Design review of a nanobody against a Bacillaceae acylphosphatase

The target was an acylphosphatase from Bacillaceae, an enzyme that hydrolyses acyl phosphates.

Target sequence: MAKLHAHMIISGRVQGVGFRFTTLQLADKYGITGWVRNLPDSTVEIEAEGKAEQLYQFIDQIKAGPSRVAKVRNVELSISDQLINYRTFNLKH

Starting nanobody (VHH, 119 residues): QVQLVESGGGLVQPGGSLRLSCAASGFTLSSYYMYWVRQAPGKGPEWLSHMDGEDGSTKYTDSVKGRFTISRDNAKNTLYLQMNSLKPDDTAVYYCVAESERENGKMYWGQGTQVTVSS

Predicted complex (target, then binder):
Amino acid sequence: MAKLHAHMIISGRVQGVGFRFTTLQLADKYGITGWVRNLPDSTVEIEAEGKAEQLYQFIDQIKAGPSRVAKVRNVELSISDQLINYRTFNLKH
Amino acid sequence: QVQLVESGGGLVQPGGSLRLSCAASGFTLSSYYMYWVRQAPGKGPEWLSHMDGEDGSTKYTDSVKGRFTISRDNAKNTLYLQMNSLKPDDTAVYYCVAESERENGKMYWGQGTQVTVSS
């Protein structure tokens, strides 16, 4: 199954609530590479690459709120077949 | 001033156990997301375990699940990591980390405590 690239901007109660750690765990679970970071405007930015089926499952879990107190209000999602070819999934500054 | 001070590291044989402590000052543990993170020589940080400050629920990475237990004592404002069945691959500096919601996810790190697993 072909790999896809996803870029997400996540709005809601998403900073300081364990969101980035649970994103790391989800990425490992679904074989996703890329990164997650907090932005100054209180959103979370994710770059994610993986096999299409696993990538969409990862995105669905992010939309559902990956931690108990995180409340995802909106996800701005862009999908592309142009890969960066990330090798790991990391916290980014 | 937020401070985190780890202790309890040391040299231990494979199969042994250690309990790490993280004494917190300047904040209340139950108000923060707390983490244990380790860094082995020449490797990036590995985020091992996390405790939700409000309800105390925990999560673990697969490499330590079943062997390590995160816990806290709110009266002592101290976080713990019980490490059982230690392996040479567990050799690293172990850090306690606090994530602040009020400061948009700013993370406060302790100085680290060395754990060495070697026969």

The site on the target took in Arg13 and Asn38 on strands, the loop from Gln15 to Gly18, a helical stretch from Arg20 to Asp28, and loops around Arg68 and Leu91. Numbering is sequential along each chain and follows no antibody scheme. All structures here were predicted, and every effect on binding was judged from the modelled interface, with nothing measured.

The first step was G105I, in the nanobody's CDR3, where the glycine backbone hydrogen-bonded to the target's Arg20. The modelled interaction became far weaker, and the starting design remained the running best. No reliable pose emerged, so any reason is an inference, but a backbone lying this close to the target may have left no room for a branched side chain.

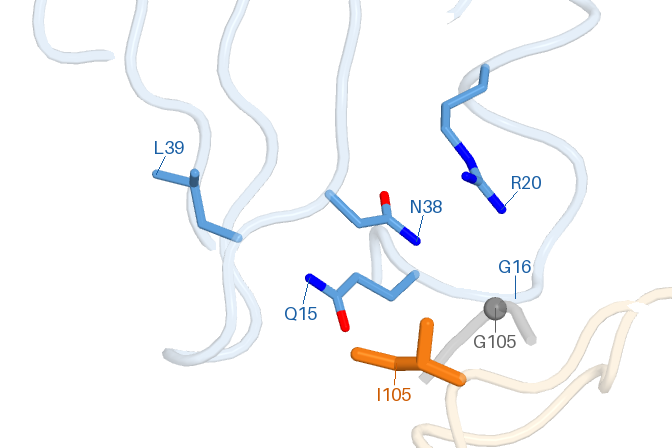
G105I laid onto the earlier pose, with the old residue gray, the new one orange and the target's Gln15, Gly16, Arg20, Asn38 and Leu39 blue. The close-ups each come from a single predicted structure, whose polar contacts are dashed; only those that persist from model to model count as bonds in the text.

Next, S100R and G105T were made together. Ser100 only grazed the target's Gly16, while Gly105 held its backbone bond to Arg20. The pair greatly weakened the modelled interaction and was dropped. The variant could not be placed with confidence, and this step could not separate the effect of a long, positive arginine from that of losing the glycine.

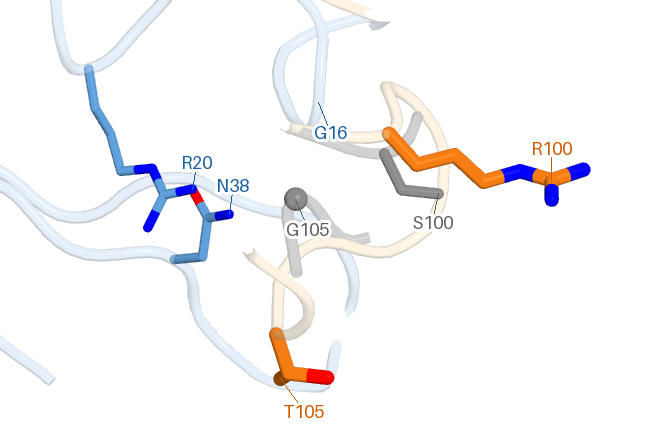
S100R and G105T laid onto the earlier pose, near the target's Gly16, Arg20 and Asn38.

G105M replaced the same Arg20-bonded glycine with a flexible, unbranched side chain. Again the modelled interaction was much weaker, with no dependable pose. Branching alone therefore seemed not to be the trouble, which more likely lay in added bulk or in the loss of a backbone shape that glycine adopts easily.

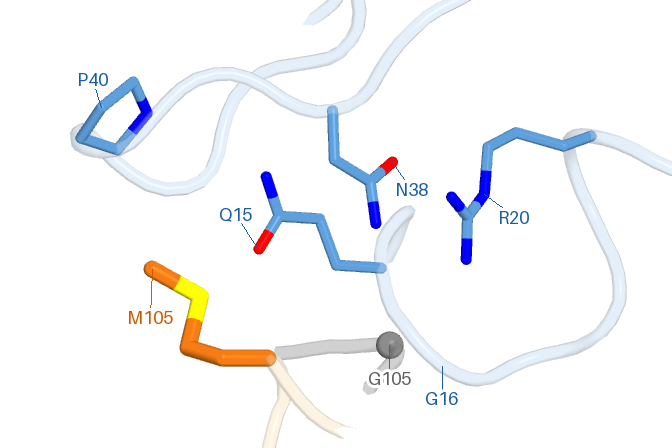
G105M laid onto the earlier pose, with the target's Gln15, Gly16, Arg20, Asn38 and Pro40.

E99Q changed a CDR3 glutamate that lay against the target's Gly16, hydrogen-bonded to the backbone of Gly16 and Gly18, and formed a salt bridge with Arg20. The modelled interaction weakened sharply, and the starting design stood. No trustworthy pose was found. Glutamine is nearly the same size but neutral, which suggested that the charge mattered: a carboxylate can both accept bonds from backbone NH groups and pair with arginine.

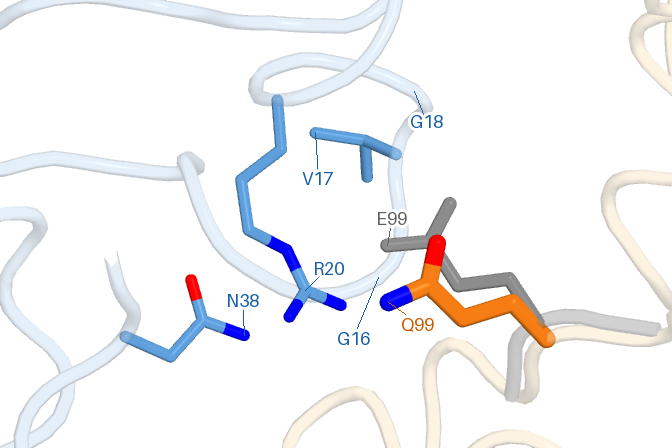
E99Q laid onto the earlier pose, beside the target's Gly16, Val17, Gly18, Arg20 and Asn38.

In CDR1, Y33L replaced a tyrosine that rested on the target's Val17, Gly18 and Val69. The modelled interaction got stronger, and this design became the running best. Leu33 kept only the Val17 contact, so the gain did not come from broader coverage. A purely nonpolar side chain may have suited this valine-lined patch better.

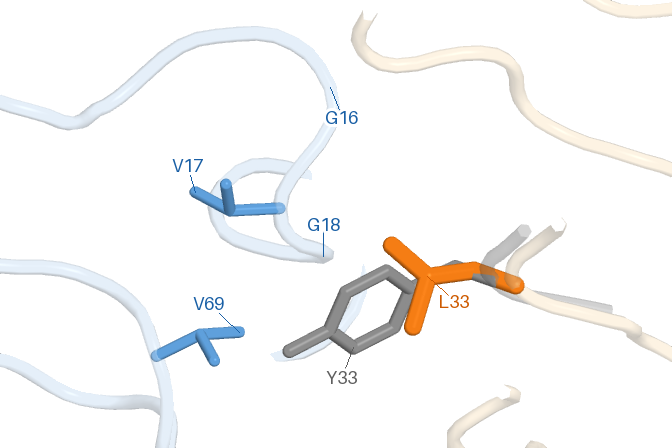
Y33L with the target's Gly16, Val17, Gly18 and Val69.

S57Y followed in CDR2, at a serine with no lasting contact with the target. The modelled interaction was essentially unchanged, and the substitution was not kept at this step. Tyr57 did lie against the target's Arg68, as aromatic rings often do with arginine, but that contact alone brought no evident benefit.

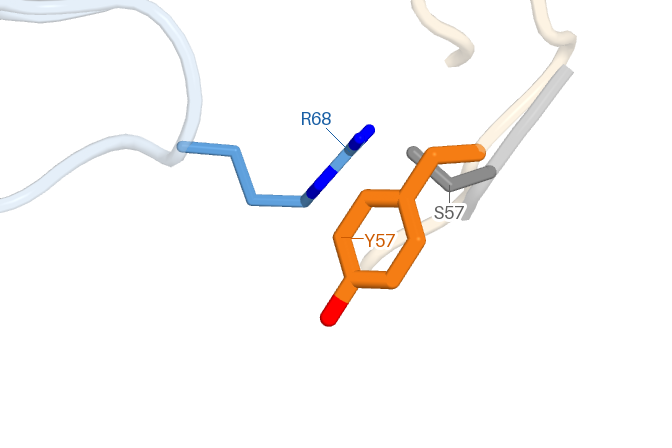
S57Y beside the target's Arg68.

E103S removed a negative charge from a CDR3 position that made no consistent contact with the target. The modelled interaction held level, so the running best stayed. Ser103 also remained clear of the target, which probably explained the indifference.

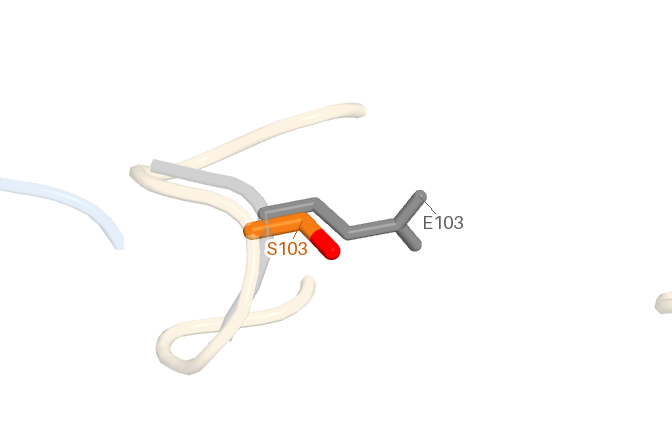
E103S, with no target residue near enough to be drawn.

E101H altered a CDR3 glutamate that formed a salt bridge with the target's Arg13 and lay against Gly16 and Val17. This left the modelled interaction weaker, and Glu101 was retained. Histidine touched only Gly16. The likely cost was the lost charge pairing with Arg13, perhaps along with the Val17 contact.

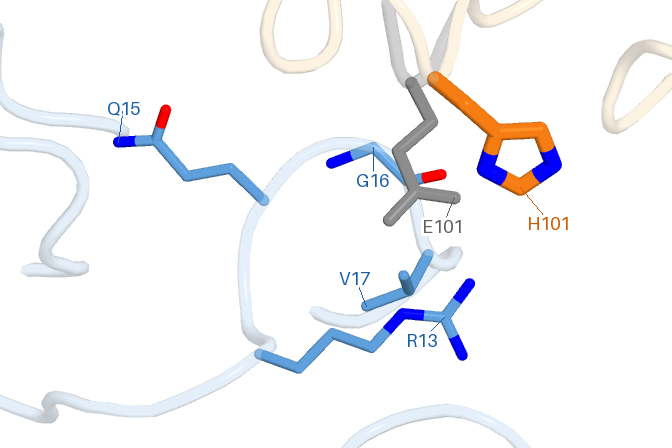
E101H with the target's Arg13, Gln15, Gly16 and Val17.

L33F put a ring back where the nanobody's leucine touched Val17 of the target. The modelled interaction was about as strong as before, and leucine stayed. Phe33 reached Val17, Gly18 and Val69, just as tyrosine had. Since phenylalanine matched leucine, tyrosine's drawback may have been its hydroxyl more than its ring, although the contacts did not show why.

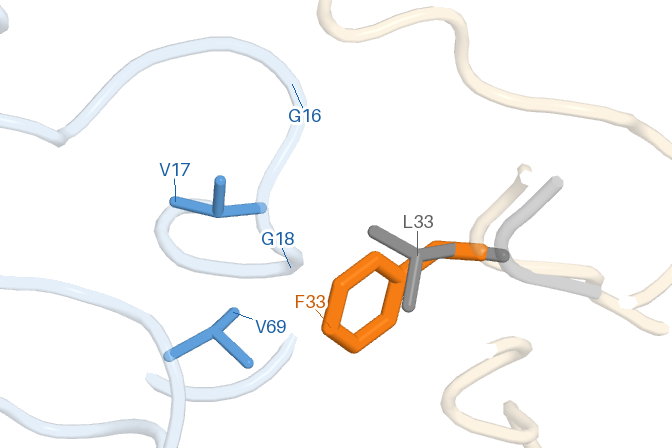
L33F with the target's Gly16, Val17, Gly18 and Val69.

The next step combined Y35H with S57Y. Tyr35, in CDR1, sat against the target's Phe21, and Ser57 had no stable partner. Together they strengthened the modelled interaction, and both entered the running best. His35 still met Phe21, and Tyr57 met Arg68. The nanobody's Val37 and Val97 gained contact with Phe21 while His50 lost it, and its Trp47 traded the target's Leu24 and Leu91 for Gln25. Because S57Y alone had made no difference, the gain appeared to need His35, though His35 was never tested without Tyr57. Its smaller ring may have let Phe21 settle closer to the valines.

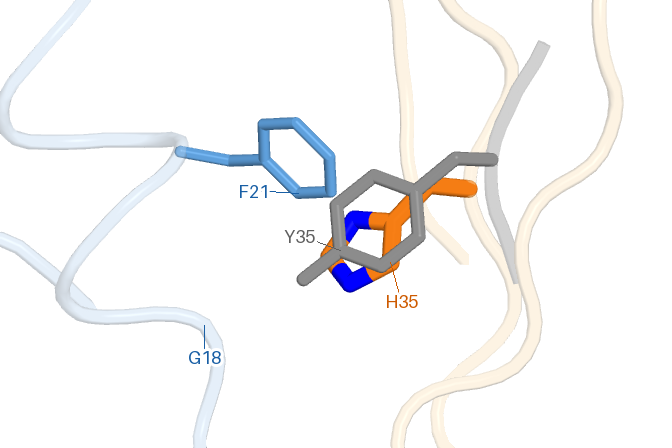
Y35H with the target's Gly18 and Phe21.

G105T was then tried alone on the running best, again replacing the glycine whose backbone bonded to Arg20. The modelled interaction turned far weaker, and glycine was kept. Thr105 merely brushed the target's Arg20, Asn38 and Leu39, and the backbone bond was gone. New hydrogen bonds, from the nanobody's Thr61 to Gln25 and from its Asn104 to Gln15, did not compensate. Even a small polar side chain thus seemed to disturb the loop's close approach.

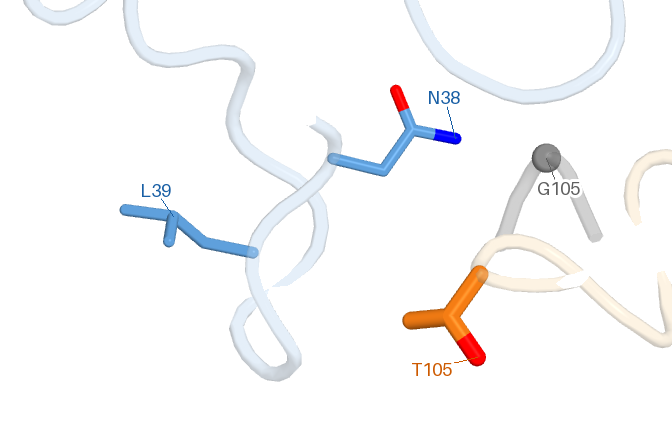
G105T near the target's Asn38 and Leu39, with the old binder laid onto the new pose.

M107E placed an acid in CDR3 where methionine had lain against the target's Arg20 and Phe21. The modelled interaction grew stronger, making this the new running best. Glu107 formed a salt bridge with Arg20, the probable source of the gain. In the framework, Pro45 picked up the target's Leu24 and Asn90, while Glu46 came near the similarly charged Asp28. Glu99 also lost a hydrogen bond to the backbone of Val17.

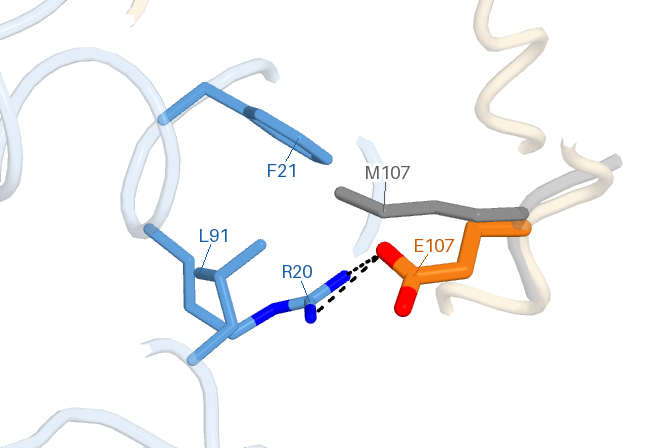
M107E with the target's Arg20, Phe21 and Leu91.

E107D shortened the acid that paired with Arg20 by one methylene group. There was no appreciable change in the modelled interaction, and glutamate stayed. Asp107 preserved the salt bridge, and the nanobody's Glu101 added packing against Arg13. Charge appeared to count for more than length at position 107.

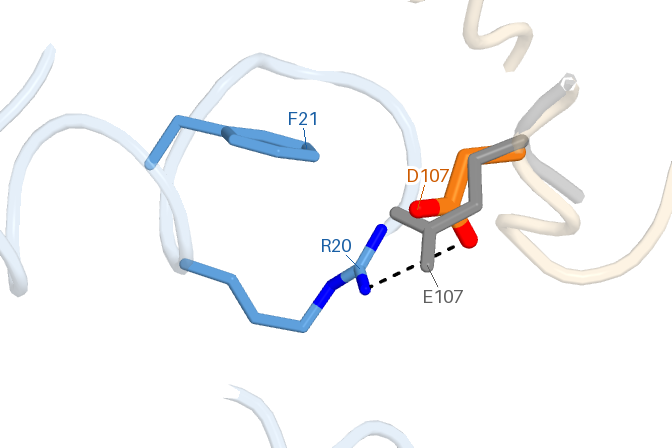
E107D with the target's Arg20 and Phe21.

K59N replaced a CDR2 lysine that hydrogen-bonded to the backbone of the target's Pro66. The modelled interaction remained much the same, as did the running best. The shorter asparagine made no regular contact, suggesting that the lysine's bond had contributed little.

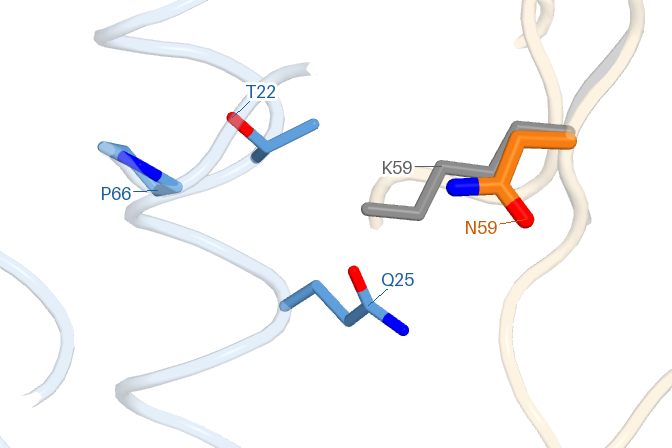
K59N with the target's Thr22, Gln25 and Pro66.

H50Q and D52E were made together in CDR2, where His50 lightly touched the target's Thr22 and Asp52 formed a salt bridge with Arg68. The modelled interaction was neither clearly stronger nor weaker, and the pair was not adopted. Gln50 still only skimmed Thr22, while Glu52 kept the salt bridge and also lay along Arg68. Glu101 again gained packing on Arg13. Both substitutions preserved the existing roles, which may be why so little changed.

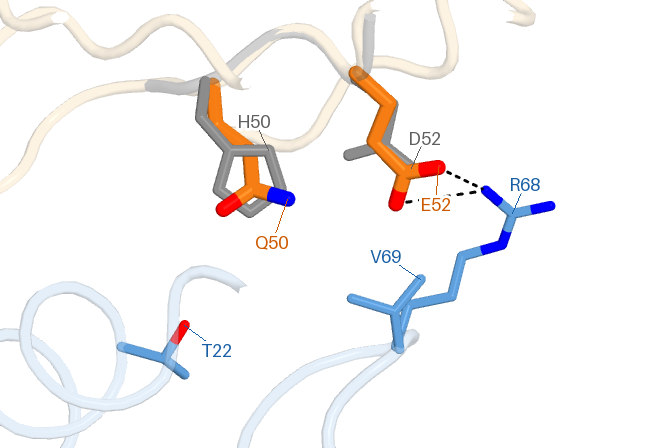
H50Q and D52E with the target's Thr22, Arg68 and Val69.

E99W put a large aromatic residue in place of the glutamate that bonded to the backbone of Gly16 and Gly18, paired with Arg20 and by now also touched Phe21. The modelled interaction was far weaker, so Glu99 stayed. The nanobody took up a different pose, with Trp99 against the target's Gly18, Phe21 and Ser67 and without the glutamate's polar bonds. As with glutamine, the missing carboxylate was the likely cause, here perhaps compounded by bulk.

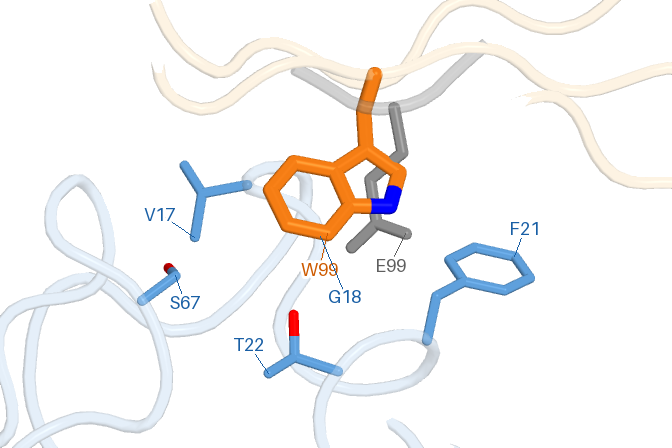
E99W with the target's Val17, Gly18, Phe21, Thr22 and Ser67, the old binder laid onto the new pose.

H35M exchanged the CDR1 histidine lying against the target's Phe21 for a flexible chain. The modelled interaction weakened, and histidine was retained. Met35 still touched Phe21, so the contacts did not explain the loss. A compact ring may have fitted there better than either methionine or the larger tyrosine.

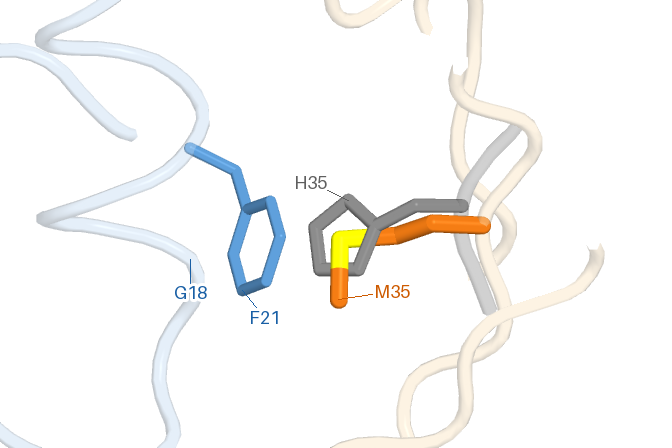
H35M with the target's Gly18 and Phe21.

The best design overall carried Y33L, Y35H, S57Y and M107E. Its modelled interaction was far stronger than that of the starting nanobody, and its interface was predicted with confidence.

Final sequence: QVQLVESGGGLVQPGGSLRLSCAASGFTLSSYLMHWVRQAPGKGPEWLSHMDGEDGYTKYTDSVKGRFTISRDNAKNTLYLQMNSLKPDDTAVYYCVAESERENGKEYWGQGTQVTVSS

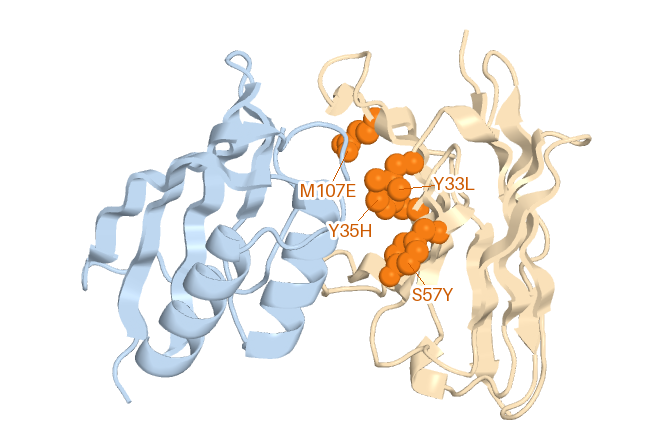
The final complex, with the target pale blue, the nanobody pale orange and the side chains that differ from the start as orange spheres.

Above all, the predictions favored a CDR3 with glutamate at 99, facing the target's Gly16 to Gly18 backbone and Arg20, and glycine at 105. Every replacement tried at either position was very costly. They also favored glutamate at 101 for Arg13 and an acid of either length at 107 for Arg20. The target's Arg68 was met by Asp52, Asp55 and Tyr57, although the acids were never removed to test their worth.

For the nonpolar surface, the predictions favored leucine or phenylalanine at 33 against Val17, and histidine at 35 against Phe21, with Val37, Trp47, Val97 and Trp109 completing the packing around that target ring. Positions 59 and 103 tolerated the changes tried. On this computed evidence, the things to avoid were a side chain at 105, loss of negative charge at 99, 101 or 107, tyrosine at 33, and tyrosine or methionine at 35.